The target, a MarR family transcriptional regulator from Eubacteriales: MDERTVRIEENLRRVCYKIKKKGREILNDVDITPPQFEALQYLIYEQNLTIGELSSRMYLACSTVTDLLDRMERNELVKRVKDENDRRIVRIEVLQKGHDLLQSVMETRRKYVAEIMTELSEDTINGIDDSFRIFNEKVEL

The starting design, a 63-residue minibinder: SELTEEEIKDIVGGAWVDLDNDVSDDTKLSLIKEKAKEKGVTNEEHIQYLLNLFKEKLDDAFR

Modelled complex:
């Protein structure tokens, strides 16, 4: 195996781990827990999920998700709403506080990345930007 | 000797929703052991497997 390929693969894993860990540390500064943050991400990015759909995404029993949602509703992150066409269906709406908290975490993570780059030359920053863009294009899922 | 999917969901899921912002290794292990004991799961290989799944869940929760 080429040494450069080994270093690239290892550094990719290390960077992903470090950024994810920093993201978890950011949660200590906002009023949510890791399970609440996981739920919030699904609810914002996939929109209009039912309790059953959220349970499947999180790999949790429905009763466990109901307990989690009760906590999130008390924290004003979400509310339950009945489906417009079938009142037996309960969907979960993210409230403004929930949207603001997710955005705050993402903005804080971006500021952290910006701080890493403050000592780097413009050419180095452009090289990093190009390298990540190219690699992201080549990784097909 | 294998854990059922229901046991895994109940133990890892229960530990997950009880997790606060203290994400130390000791806290994760304590939550897993507590939930596993509630389900009658005491085998150390099963506890370690459940703990590994819990750690993966924490890693995957941040996107």
């Amino acid at each position: 195996m080429d040494e450069r390929t080994v270093r690239i693969e290892e550094n990719l894993r290390r960077v992903c781990y470090k950024i994810k860990k920093k993201g978890r540390e950011i949660l200590n500064d906002v009023d949510i827990t890791p399970p609440q943050f996981e739920a919030l991400q699904y609810l914002i990015y996939e929109q209009n999920l039912t309790i059953g759909e959220l349970s499947s995404r999180m790999y949790l029993a429905c009763s466990t998700v109901t307990d989690l949602l009760d906590r999130m509703e008390r924290n004003e992150l979400v509310k339950r709403v009945k489906d417009e066409n079938d009142r037996r269906i309960v969907r979960i709406e993210v409230l403004q506080k929930g949207h603001d908290l997710l955005q705050s975490v993402m903005e804080t993570r971006r500021k952290y990345v910006a701080e890493i780059m403050t000592e780097l030359s413009e050419d180095t920053i452009n090289g990093i930007d190009d390298s990540f863009r190219i690699f992201n294009e080549k990784v097909e899922l | 000797s294998e854990l059922t999917e229901e046991e895994i969901k109940d133990i890892v899921g229960g530990a997950w929703v009880d997790l606060d912002n203290d994400v130390s290794d000791d806290t994760k292990l304590s939550l897993i052991k507590e939930k596993a004991k509630e389900k009658g799961v005491t085998n150390e290989e099963h506890i370690q497997y459940l703990l590994n799944l819990f750690k993966e869940k924490l890693d995957d929760a941040f996107r």

The site centres on a helical stretch of the target carrying Pro34, Pro35, Phe37 and Glu38, flanked by Gly23 and Arg24 and by Tyr59, Leu60, Thr64 and Leu68. The binder meets it with its first helix, the following loop, its third helix and its tail. All structures and outcomes here are computed predictions; none has been measured.

## Candidate 1: position 21

Tryptophan in place of the binder's Asn21 comes out far behind the starting design in the prediction. The asparagine hydrogen-bonds to the backbone of target Ile32, whereas the variant cannot be placed reliably. This loop probably needs a compact polar group.

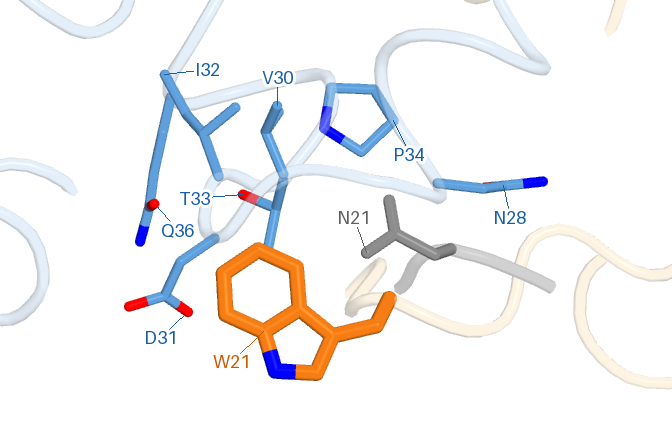
Tryptophan (orange) in place of Asn21 (gray), with target residues including Asn28, Ile32 and Pro34 in blue. These views use one predicted model apiece and draw its polar contacts as dashes; the discussion ignores those that don't recur across predictions.

## Candidate 2: positions 5 and 9

Glutamine in place of Glu5, with isoleucine in place of Lys9, gives a predicted gain and becomes the incumbent. Both original first-helix residues touch target Tyr59. Now Gln5 has no stable partner, while Ile9 rests against target Leu60, a reasonable hydrophobic pairing. This comparison cannot divide the credit.

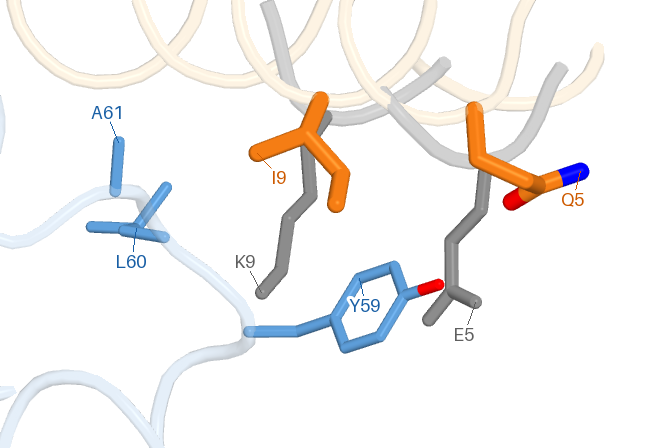
Glutamine in place of Glu5 and isoleucine in place of Lys9, with target Tyr59, Leu60 and Ala61.

## Candidate 3: position 5

Putting glutamate back in place of Gln5 is a predicted loss, so glutamine stays and appears to contribute alongside Ile9. Neither side chain holds a lasting target contact. Binder Arg63 loses a backbone hydrogen bond to target Arg109, but nothing local explains the result.

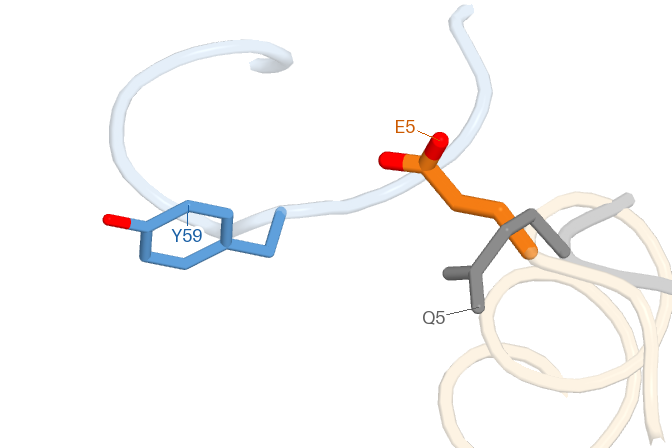
Glutamate in place of Gln5, with target Tyr59.

## Candidate 4: position 23

With arginine in place of Val23, the design falls far behind in the prediction. The loop valine only grazes target Arg24, and the variant has no dependable pose. A long positive side chain beside another arginine may bring crowding and repulsion.

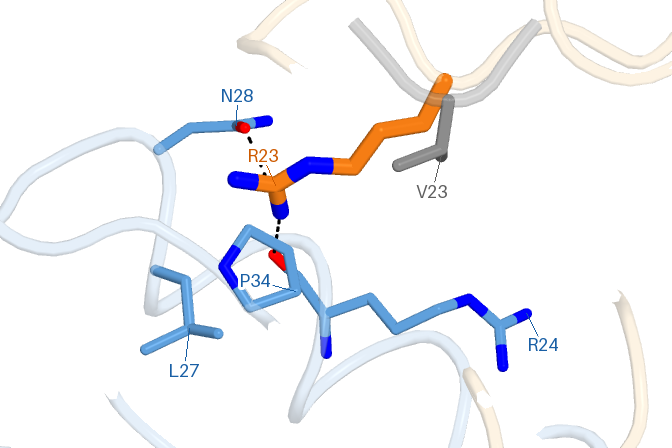
Arginine in place of Val23, with target Arg24, Leu27 and Asn28.

## Candidate 5: position 62

Leucine in place of Phe62 comes out behind in the prediction. From the binder's tail, the ring covers target Gly23, Leu27 and Phe37; leucine lies against Arg24 and Leu27. Giving up Gly23 and Phe37 seems to outweigh a new backbone hydrogen bond from binder Asp59 to target Lys20.

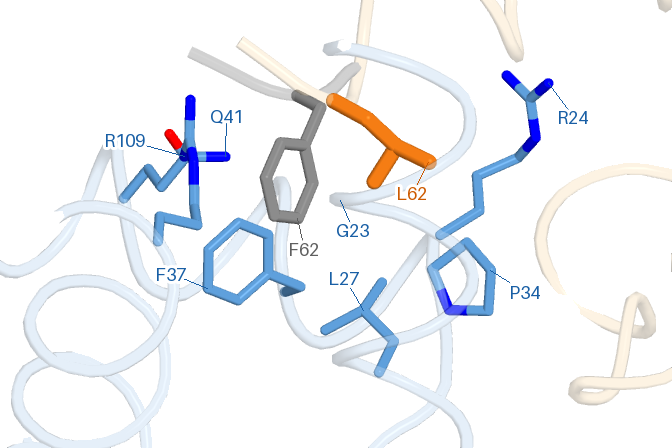
Leucine in place of Phe62, with target Gly23, Arg24, Leu27 and Phe37.

## Candidate 6: position 13

Arginine in place of Gly13 brings a large predicted loss. This first-helix glycine just brushes target Leu60 and Thr64, and with arginine no convincing complex emerges. There is probably too little room for it.

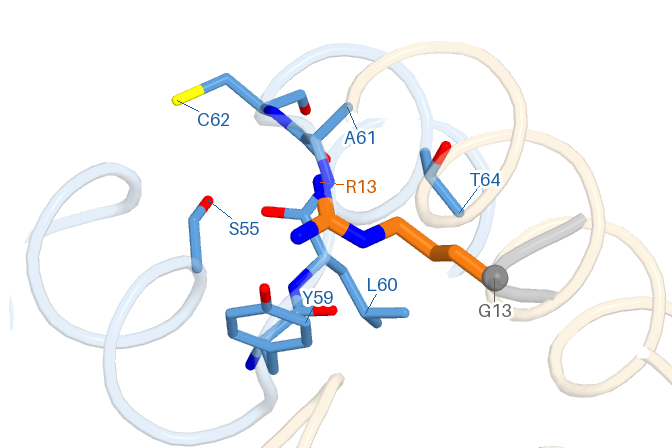
Arginine in place of Gly13, overlaid on the earlier pose, with target Tyr59, Leu60 and Thr64.

## Candidate 7: position 61

Phenylalanine in place of Ala61 comes out ahead in the prediction and is carried forward. It retains alanine's packing with target Glu38 and backbone hydrogen bond to Gln41, and also reaches target Arg24, Leu27, Pro34 and Phe37. Binder Phe62 picks up target Met106. Covering this largely nonpolar patch probably compensates for two losses: binder Trp16 leaves target Leu60, and binder Asn21 drops its hydrogen bond to target Ile32.

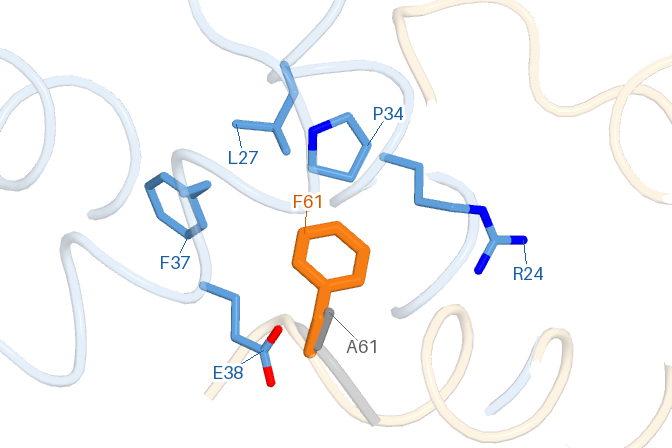
Phenylalanine in place of Ala61, with target Arg24, Leu27, Pro34, Phe37 and Glu38.

## Candidate 8: positions 14 and 58

Histidine in place of Gly14 and glycine in place of Leu58 together land far behind in the prediction. In the incumbent, Gly14 skims target Thr64 and Leu58 leans on target Arg24; the variant's placement is uncertain. Crowding at 14 could be responsible, as could lost packing and a looser helix at 58.

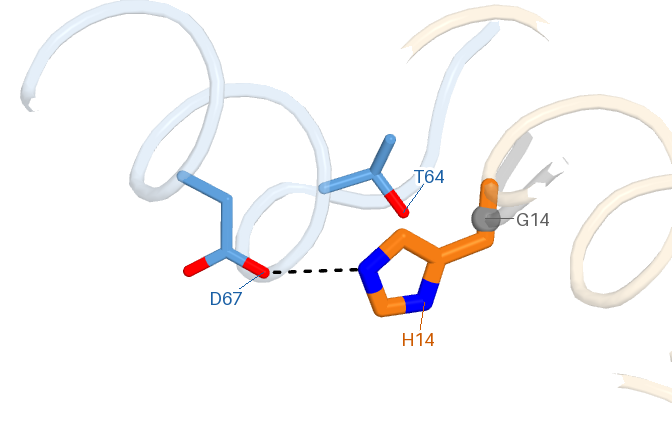
Histidine in place of Gly14, with target Thr64 and Asp67.

## Candidate 9: positions 16 and 19

Valine in place of both Trp16 and Leu19 produces a large predicted loss. The tryptophan spans target Pro34, Pro35 and Glu38, hydrogen-bonding to the last, and the leucine touches Pro34. Both valines reach only Pro35, and the binder shifts. Despite some new contacts, its Ile9 leaves target Leu60 and its Val17 leaves target Thr64 and Leu68. The shorter pair seems unable to hold the original register.

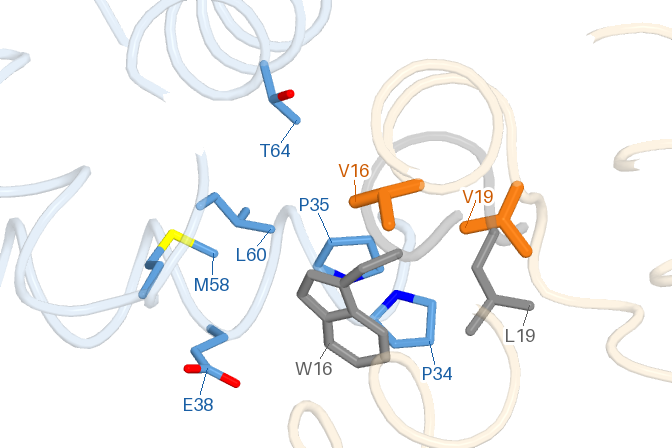
Valine in place of Trp16 and Leu19, with target Pro34, Pro35 and Glu38.

## Candidate 10: position 62

Methionine in place of Phe62 yields a predicted gain and a new incumbent. It keeps target Gly23 and Phe37 while releasing Leu27, Val105, Met106 and Arg109, and binder Arg63 now meets target Tyr45. The flexible chain may let the tail settle while preserving the contacts leucine gave up, although leucine was tested beside Ala61 rather than Phe61.

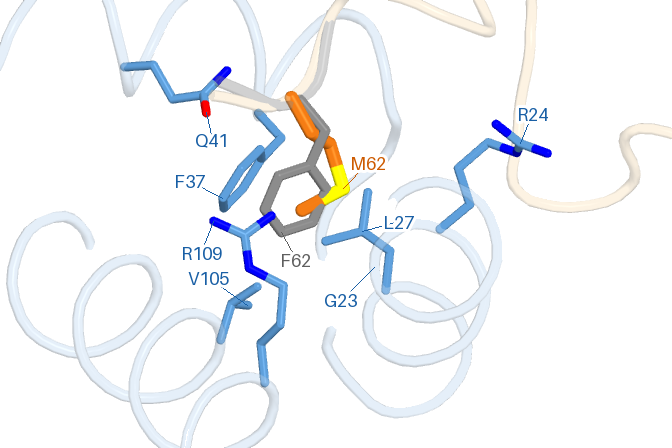
Methionine in place of Phe62, with target Gly23, Phe37, Val105 and Arg109.

## Candidate 11: position 20

Isoleucine in place of Asp20 finishes far behind in the prediction. The aspartate makes only glancing contact with target Thr33 and Pro34, yet the variant has no trustworthy pose. The contacts do not explain this; perhaps aspartate supports the loop's shape.

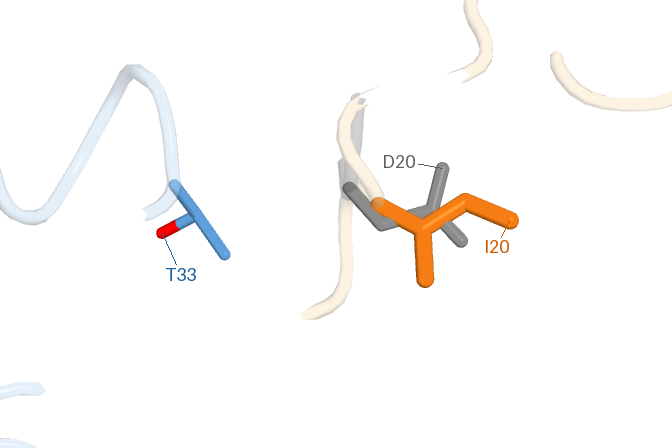
Isoleucine in place of Asp20, with target Thr33.

## Candidate 12: position 19

For phenylalanine in place of Leu19, the predicted loss is large. Both sit against target Pro34, and the only contact lost is between binder Arg63 and target Tyr45. That hardly accounts for so large an effect, though the rigid ring may fit the loop poorly.

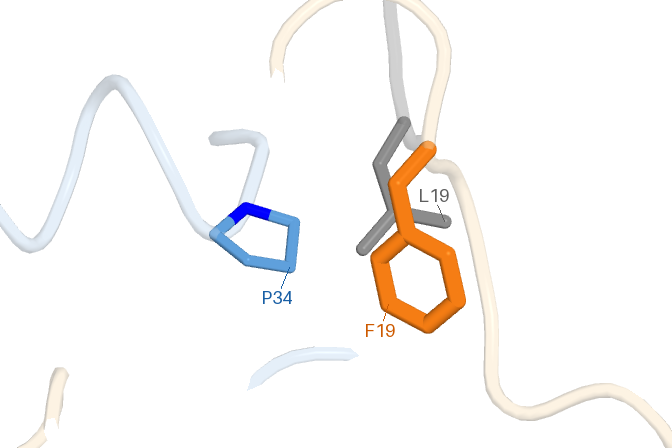
Phenylalanine in place of Leu19, with target Pro34.

## Candidate 13: positions 19 and 21

Alanine in place of Leu19, paired with leucine in place of Asn21, comes out far behind in the prediction. The incumbent's Leu19 covers target Pro34, while its Asn21 touches target Asn28 and again bonds to the Ile32 backbone. The variant finds no reliable placement. Alanine's short reach or leucine's lack of a polar group could each explain it.

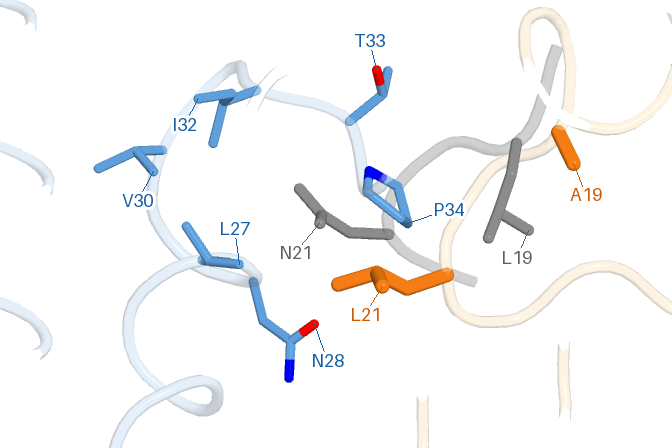
Alanine in place of Leu19 and leucine in place of Asn21, with target Asn28, Ile32 and Pro34.

## Candidate 14: position 58

Serine in place of Leu58 is a large predicted loss. Leucine lies against target Arg24, which serine scarcely reaches. Binder Leu19 and Arg63 also lose target Pro34 and Tyr45, respectively, suggesting that nonpolar bulk on the third helix steadies the wider interface.

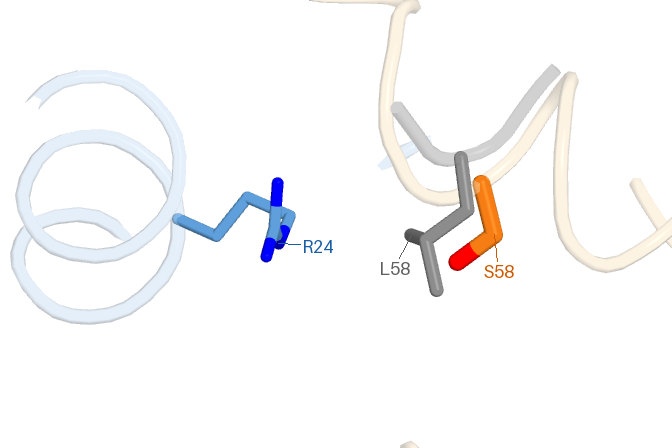
Serine in place of Leu58, with target Arg24.

## Candidate 15: positions 60 and 61

Tyrosine in place of Asp60, with leucine in place of Phe61, puts the design far behind in the prediction. The mutations remove a salt bridge to target Lys20 and the ring that covers target Leu27 and Phe37, and no clear pose remains. Either could be the cause.

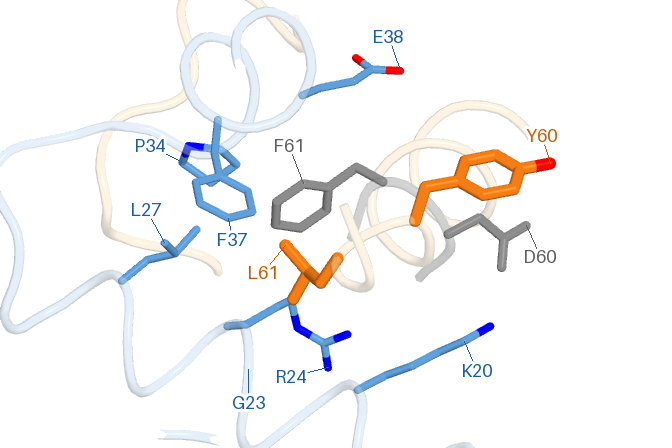
Tyrosine in place of Asp60 and leucine in place of Phe61, overlaid on the earlier pose, with target Lys20, Leu27 and Phe37.

## Candidate 16: position 16

Glutamine in place of Trp16 gives a large predicted loss, leaving the incumbent unchanged. The variant cannot be positioned with confidence. Glutamine could in principle donate a hydrogen bond to target Glu38, so the indole's broad face against target Pro34 and Pro35 is probably what is missed.

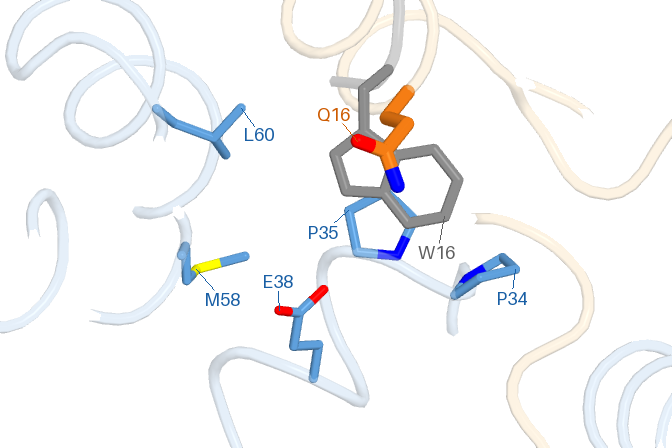
Glutamine in place of Trp16, with target Pro34, Pro35 and Glu38.

## The design and its site

Candidate 10 is the best overall, far ahead of the start in the prediction, and carries Gln5, Ile9, Phe61 and Met62.

Its sequence: SELTQEEIIDIVGGAWVDLDNDVSDDTKLSLIKEKAKEKGVTNEEHIQYLLNLFKEKLDDFMR

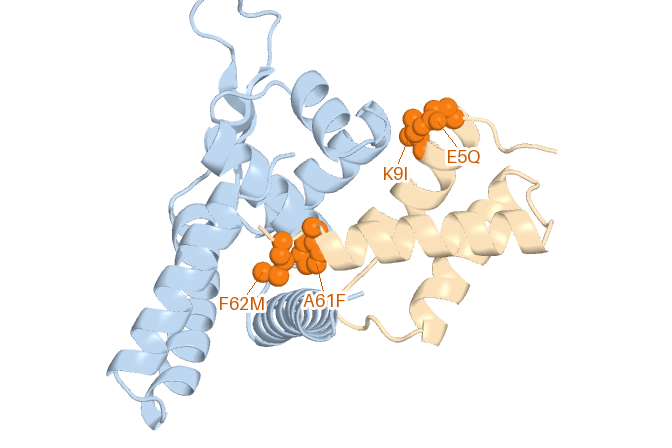
The final complex, with the target pale blue, the binder pale orange and side chains that differ from the start as orange spheres.

The predictions favor a binder with two aromatic anchors: tryptophan at 16, over target Pro34 and Pro35 and bonded to Glu38, and phenylalanine at 61, reaching target Leu27 and Phe37. Around them they favor leucine at 19 and 58, and a side chain at 62 that holds target Gly23 and Phe37, with methionine the best tried. Glutamine is preferred to glutamate at 5, alongside an Ile9 that meets target Leu60.

The favored design also keeps polar links from binder Asn21 to the target Ile32 backbone, from binder Lys57 to target Glu38 and from binder Asp60 to target Lys20, though neither salt bridge is tested alone. The predictions argue against arginine at binder positions 13 or 23, bulky hydrophobic residues at 20 or 21, phenylalanine at 19, and smaller side chains at 16 or 58.